Student: The starting design is a nanobody against a NUDIX hydrolase from Candidatus Woesebacteria. How does it sit?

Target: MDFYDLPKGKALLVSQKALIKKQSRLLVLKNTTDNPQWELPGGLLEMGEDMESGLKREVKEETGIEISVEKLVATWDYWLESFRFKDNKVLDVRVIGLAYFCSKTGGKIKLSHEHSQYKWTTKRELLNLNLALNSKIAIKAYINNKF

Nanobody: QVQLQESGGGLVQAGGSLRLSCAASGNNFSTNSFGWYRQAPGKERELVASITSRGRTNYADSVKGRFTISRDNAKNTVYLQMNSLKPEDTAVYYCAAIEYVQYGPSSGDGYEPIYWGQGTQVTVSS

The predicted pose of the binder on its target:
């Protein structure tokens, strides 16, 4: 096995999520798919970005707000078979997930077309939401670690 | 979008066998994962068995050794072979399809939509 080259048909992804707090509530976004799910702001780190810049970019694109990236509060990893990328390429993927506490530093929430709603929700309400995979994992880790 | 149609439910004596089928329509059958869930009256829906796109299976402890999930990519069909049936297996059985899809603006990560069938009744008499 070659550590410098990934096996054919496979990818390594870094998913980053922002836990943007307002008092005891977190910001979550509802996607506009035909099977809508709630998610934390964030997304995949791109090649050529550092982690902080990548997370700030995702939050700005999705919500229009500016953030400071503070404390790493959760990590996770998993394997997915047959993950479909936007270009319709299908790969088996290892996902490394990172969640950070963040503070809003500017801007007003203006959602992109990919999200229909946002809300500031409590920890208890979070457990009842239909959460997207990485957001579900990040939120459970946050709740269970009592940060 | 995936549409699912279950068949093969019915009434069977305890100790008997039944084979459920789930015909899937739409694209991407071979890349989807599938699961069989069941819901008895007054109980929450529970996962019974799952199968990944690569054929890896997982089972609830209550059915392990008695039930077998399988898939036939040529027929776009998922099966649940149920042997040694017990009255406590009585429930509505649902097929579910799960996709893993990138979503969001530029570099969004993924979500996993779940598509449900309408269900088929299985009744095991003592």
């Amino acid at each position: 096995m070659d550590f410098y080259d990934l096996p054919k048909g496979k990818a390594l992804l870094v998913s980053q999520k922002a836990l943007i707090k307002k008092q005891s509530r977190l910001l979550v976004l509802k996607n506009t798919t035909d099977n809508p799910q709630w998610e934390l702001p964030g997304g995949l780190l791109e090649m050529g970005e550092d982690m902080e810049s990548g997370l700030k970019r995702e939050v700005k694109e999705e919500t229009g707000i500016e953030i400071s990236v503070e404390k790493l509060v959760a990590t996770w990893d998993y394997w997915l078979e047959s993950f479909r990328f936007k270009d319709n390429k299908v790969l088996d993927v290892r996902v490394i997930g990172l969640a950070y506490f963040c503070s809003k530093t500017g801007g007003k929430i203006k959602l992109s077309h990919e999200h229909s709603q946002y809300k500031w929700t409590t920890k208890r309400e979070l457990l009842n939401l239909n959460l997207a995979l990485n957001s579900k994992i990040a939120i459970k880790a946050y709740i269970n670690n009592k940060f | 979008q995936v549409q699912l149609q279950e068949s093969g439910g019915g009434l069977v004596q305890a100790g008997g066998s039944l084979r459920l089928s789930c015909a899937a329509s739409g694209n991407n059958f071979s890349t989807n994962s599938f699961g069989w869930y069941r819901q008895a009256p007054g109980k929450e829906r529970e996962l019974v068995a799952s199968i990944t796109s690569r054929g890896r299976t997982n089972y609830a402890d209550s059915v392990k050794g008695r039930f077998t999930i399988s898939r036939d990519n040529a027929k776009n069909t998922v099966y649940l072979q149920m042997n040694s049936l017990k009255p406590e297996d009585t429930a509505v059985y649902y097929c579910a399809a799960i996709e893993y899809v990138q979503y969001g603006p530029s570099s969004g990560d993924g979500y996993e939509p779940i598509y449900w069938g309408q269900g088929t009744q299985v009744t095991v008499s003592s």

Tutor: All structures and binding effects here are computed, not measured, and numbering runs sequentially along each chain. CDR1 and CDR2 meet target E81, S82, R84 and D92. The long CDR3 does most of the touching: Y100 and Q102 pair backbones with target R84, Y103 lies against target N31, T33 and E114, and D109 forms a salt bridge with target K17.

Student: Does the P105S mutant bind more tightly or more loosely than the start?

Tutor: Far more tightly, by prediction, so it becomes the working design. The proline packs against target E62 and E114, with a backbone hydrogen bond to K86. Serine trades these for a backbone hydrogen bond to target E114. It has the backbone NH that proline lacks, which may suit this acidic spot.

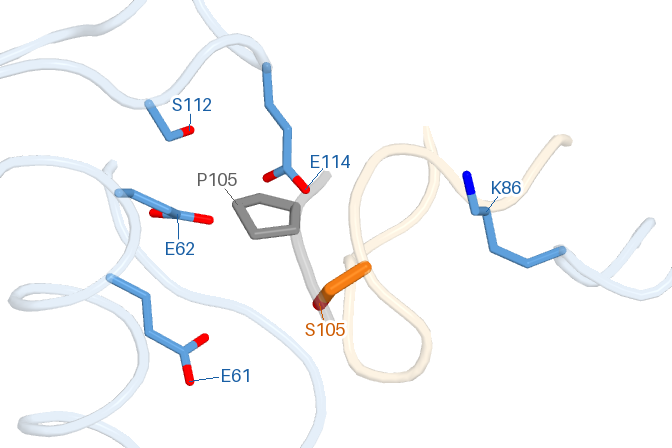
P105S near target E62, K86 and E114, with the old side chain gray, the new one orange and target residues blue. Here and below, any dashes link polar atoms that lie close in one sampled model; a bond that most other predictions lack is treated as absent in the text.

Student: Does S107N/E112L/Y115T bind more tightly than the working design?

Tutor: No, far less tightly in the prediction, with no reliable pose. S107 hydrogen-bonds to target E46, R57 and E58, while E112 bonds to Q37 and L133, and Y115 rests on N35. Asparagine might crowd the serine's polar niche, but the three swaps can't be separated.

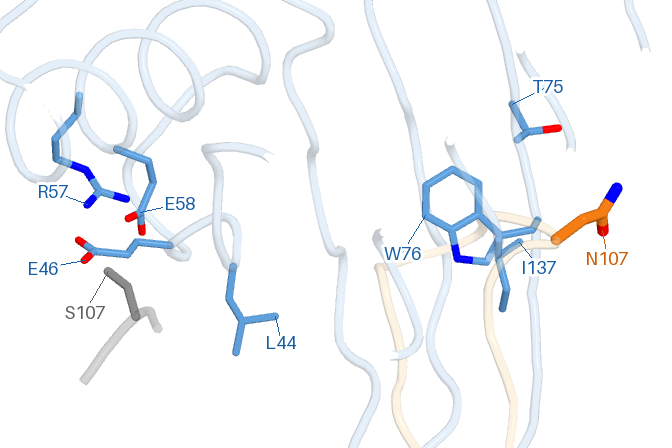
S107N laid onto the earlier pose, near target L44, E46, R57 and E58.

Student: Does Y111K sacrifice binding strength?

Tutor: Yes, predicted strength drops. The tyrosine packs on target T33. Lysine keeps that contact and adds a salt bridge to target E39, but also approaches the positive K17. Repulsion may offset the gain, and binder Y103 and S107 each lose a hydrogen bond.

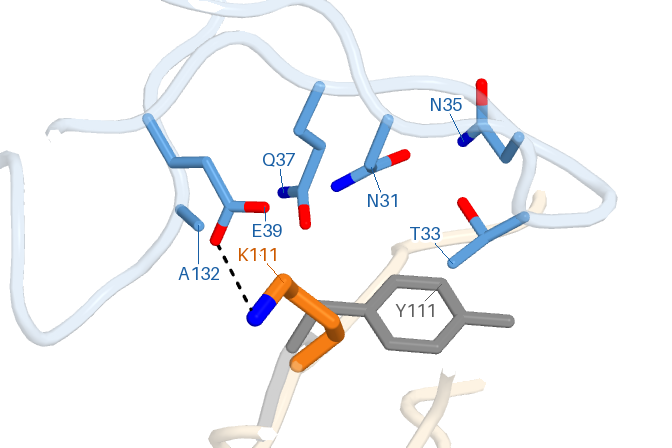
Y111K near target N31, T33 and E39.

Student: Would I114F bind better or worse?

Tutor: Worse, as modelled. The isoleucine's backbone hydrogen-bonds to target N35, whereas phenylalanine finds no lasting contact. Binder N28 and T31 also lose their bonds to target R84, so the ring may nudge the loops out of place.

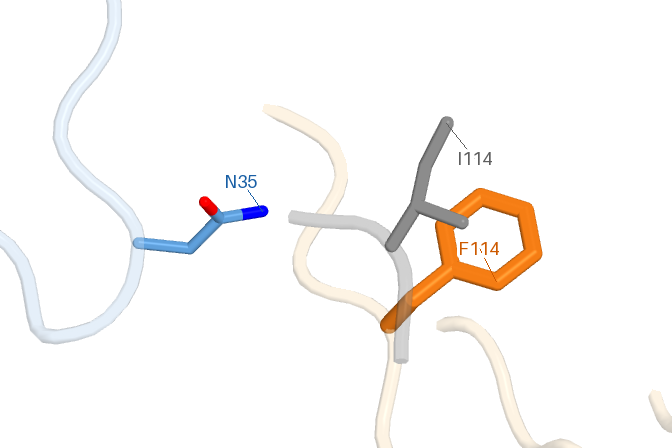
I114F beside target N35.

Student: Is Y100V a tighter or a looser binder?

Tutor: Much looser by prediction, and its placement is uncertain. Y100 covers target L80 and F83 while its backbone pairs with R84. Valine is probably too short to cover that hydrophobic patch.

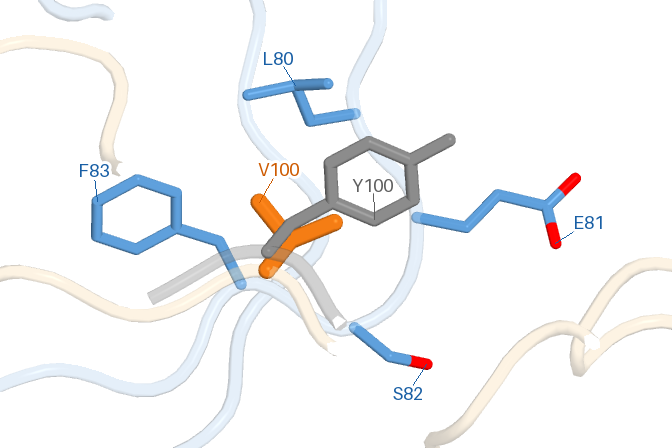
Y100V near target L80 and F83.

Student: Does G108W tighten binding?

Tutor: No, it is predicted to loosen it greatly. Glycine only grazes target L44, while tryptophan packs among L44, Y78, L80, F83 and V95. Yet binder G104 loses its hydrogen bond to target K86, and S107 loses those to L44 and E46. Filling the pocket seems to distort the loop.

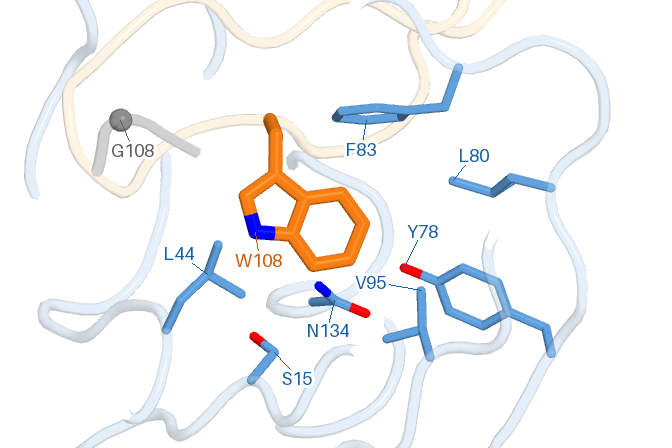
G108W among target L44, Y78, L80, F83 and V95, with the old binder laid onto the new pose.

Student: Does Q102L/Y103I/G110L cost strength?

Tutor: Yes, the predicted loss is large, and no dependable pose emerges. Q102 hydrogen-bonds to target R84 and K86, Y103 bonds to T32 and E114, and G110 just brushes F83 and A132. Greasy side chains can't replace polar ones in hydrogen bonds, a plausible cause, though no single swap can be blamed.

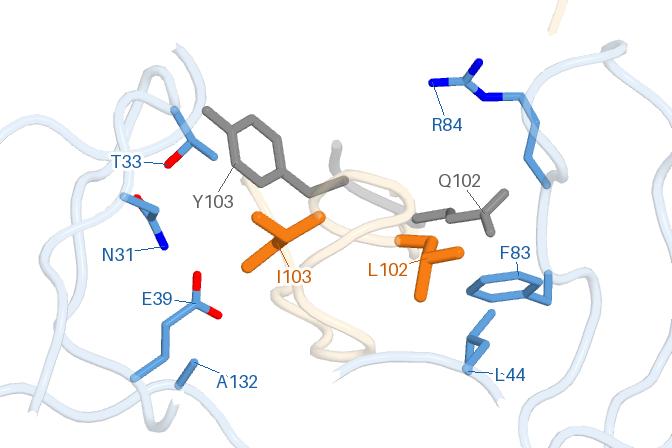
Y103I and Q102L near target N31, T33, F83 and R84.

Student: Would R54H do better or worse than the working design?

Tutor: It is expected to bind better, and it is carried forward alongside P105S. In CDR2, arginine forms a salt bridge with target D92 and a hydrogen bond to S82. Histidine gives these up but packs on D92 and hydrogen-bonds to it, keeping the contacts with target E81. The compact ring may fit more snugly.

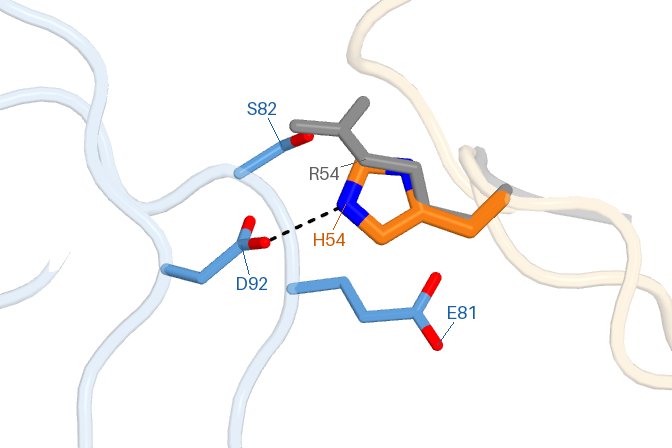
R54H near target E81, S82 and D92.

Student: Does Y103F bind more tightly or more loosely?

Tutor: Far more loosely, the prediction says, and in a different pose. Tyrosine hydrogen-bonds to target T32 and E114. Phenylalanine instead settles among target L13, L44, L80, F83 and V95. Only a hydroxyl is removed, so that group probably holds the ring at its polar site.

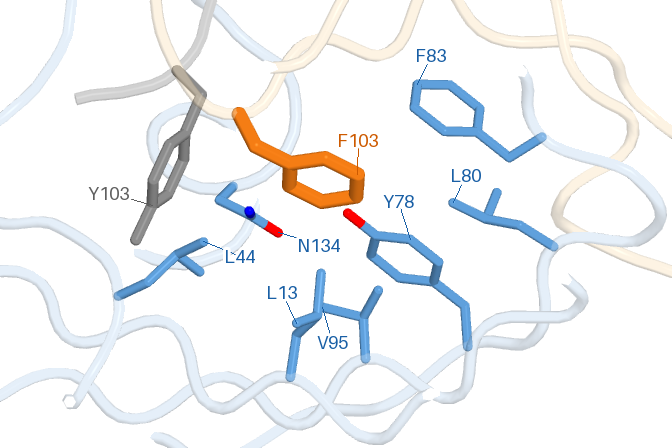
Y103F among target L13, L44, L80, F83 and V95, with the old binder laid onto the new pose.

Student: Does P113R bind more tightly?

Tutor: No, about as tightly by prediction, so the working design stands. Proline rests on target N35, while arginine forms a salt bridge with D34. Binder E112 gains a bond to target N35 but loses one to Q37, so the changes may cancel.

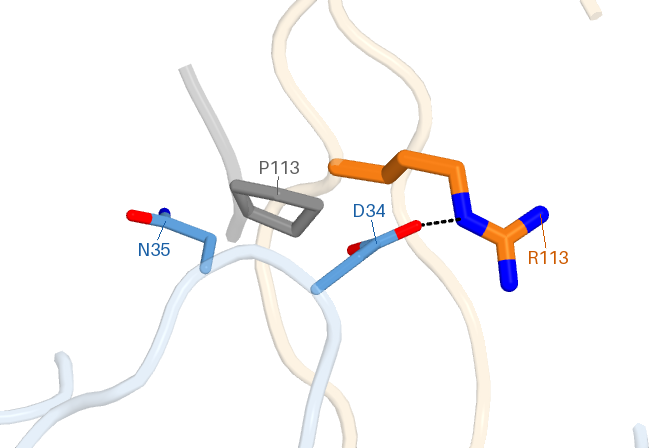
P113R beside target D34 and N35.

Student: Does T31E/Y103F/G110P give up strength?

Tutor: Yes, a great deal in the model, which cannot settle on a pose. Binder T31 normally packs on target S82 and bonds to R84, and G110 lightly touches F83. Y103F alone is already very costly, so this says little about the other swaps.

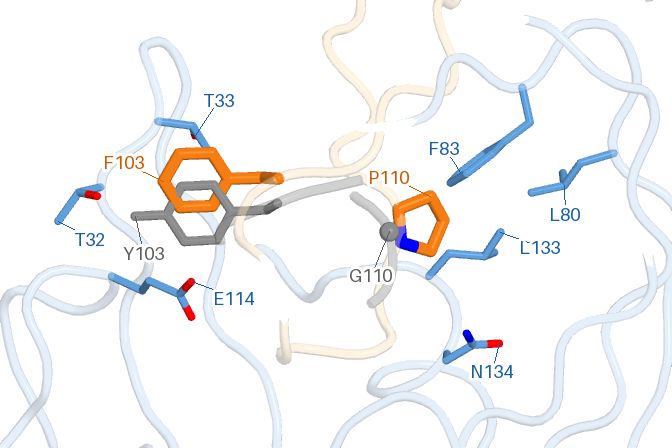
Y103F and G110P near target T32, T33, L80, F83 and E114.

Student: Would T31E/E99K/Y103F bind better or worse?

Tutor: Far worse, as computed. The pose changes, with F103 again leaving target T32 and E114 for the hydrophobic pocket around L44 and F83. Binder E31 loses the threonine's contacts, and position 99 has no consistent contact before or after. The missing hydroxyl could account for the result.

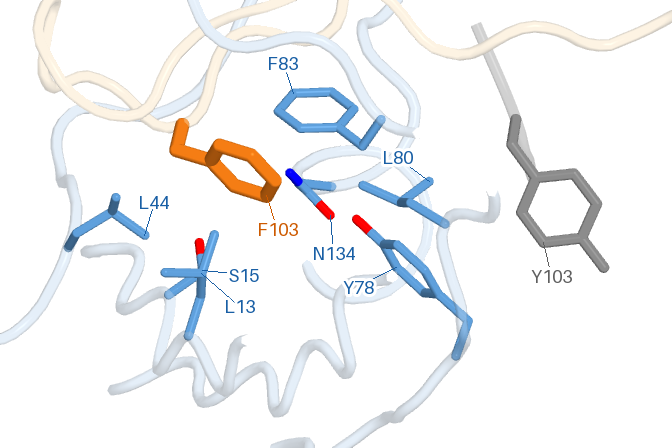
Y103F among target L13, L44, L80 and F83, with the old binder laid onto the new pose.

Student: Is S53N/S105R/I114G tighter or looser?

Tutor: Much looser by prediction, without a trustworthy pose. S53 hydrogen-bonds to target E81 and S82, while the backbones of S105 and I114 bond to target E114 and N35. All three contacts are at risk, and which swap matters is unclear.

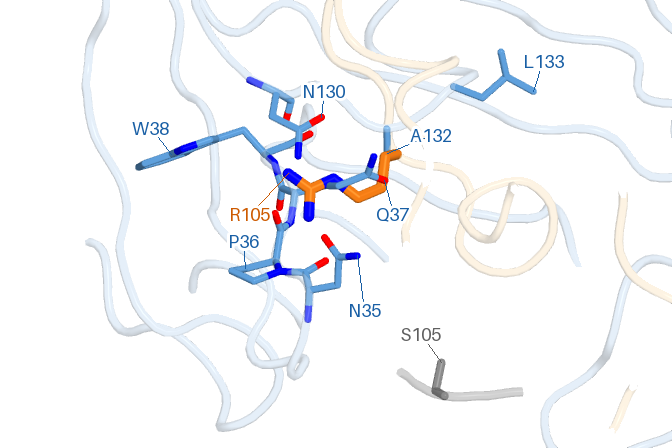
S105R laid onto the earlier pose, with target N35, Q37, A132 and L133 drawn.

Student: Does T31Q/P113T/I114L bind more tightly?

Tutor: No, less tightly in the model. Binder Q31 leaves target S82 and R84 for V90, T113 loses the proline's contact with target N35, and L114 only skims N35. Binder E99 gains a salt bridge to target R84, but N28 loses its bond there and Y100 slips off F83. Together, the losses apparently prevail.

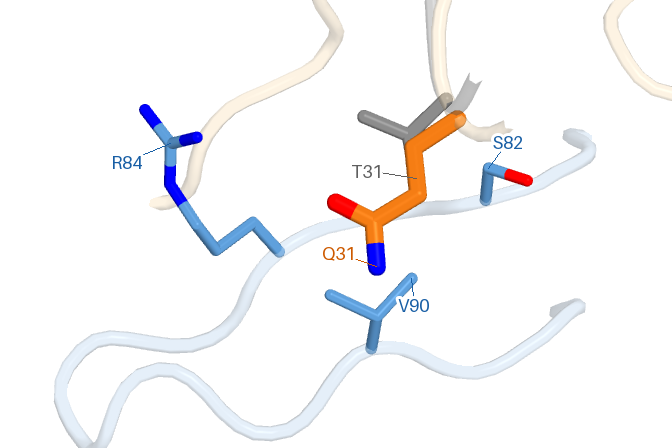
T31Q near target S82, R84 and V90.

Student: Does G110P/Y111I/P113R sacrifice strength?

Tutor: No, predicted strength improves, and this becomes the working design. Where glycine hardly reaches target F83, P110 packs on L80 and F83, and it may also stiffen the loop. I111 only brushes target T33 and Q37, which the tyrosine packs on, and R113 leaves N35 without finding a steady partner. The proline's hydrophobic contact is an appealing explanation, but no mutant isolates it.

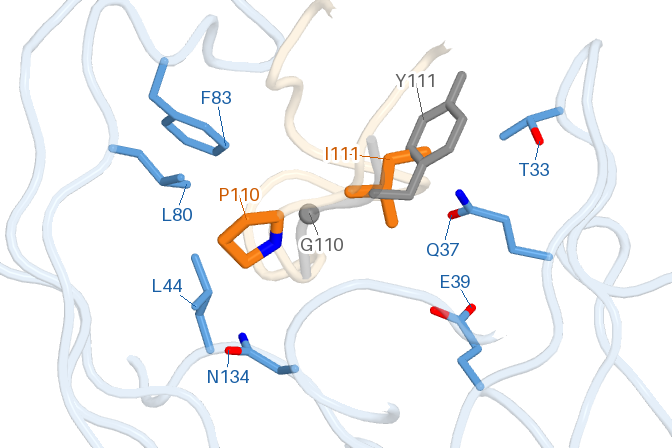
Y111I and G110P near target T33, Q37, L80 and F83.

Student: Which design is best overall?

Tutor: The one carrying R54H/P105S/G110P/Y111I/P113R. It has a confidently modelled interface and is predicted to bind far better than the start.

Its sequence: QVQLQESGGGLVQAGGSLRLSCAASGNNFSTNSFGWYRQAPGKERELVASITSHGRTNYADSVKGRFTISRDNAKNTVYLQMNSLKPEDTAVYYCAAIEYVQYGSSSGDPIERIYWGQGTQVTVSS

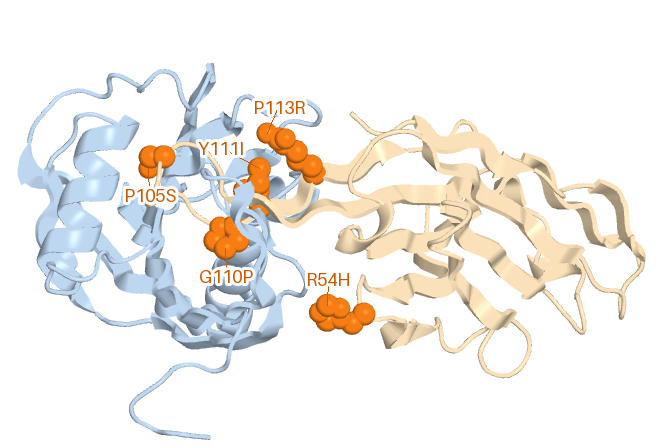
The final complex, with the target pale blue, the binder pale orange and side chains that differ from the start as orange spheres.

Student: So what does this target want from a binder?

Tutor: The predictions favor a CDR3 anchored by two tyrosines: Y100 covering target L80 and F83, and Y103, hydroxyl included, beside target T32 and E114. They favor serine over proline at binder 105, and histidine over arginine at 54, against target D92. Proline at 110 fits the hydrophobic patch, at least alongside I111 and R113.

The best design also retains polar contacts from Q102 to target R84 and K86, S107 to R57 and E58, D109 to K17, and CDR2 to E81, though these anchors are not tested singly.

The predictions discourage shrinking binder 100 to valine, removing the hydroxyl at 103, placing bulky rings at 108 or 114, and putting lysine at 111 near target K17. Extra packing or a new salt bridge seems worth little when it displaces the loop's existing hydrogen bonds.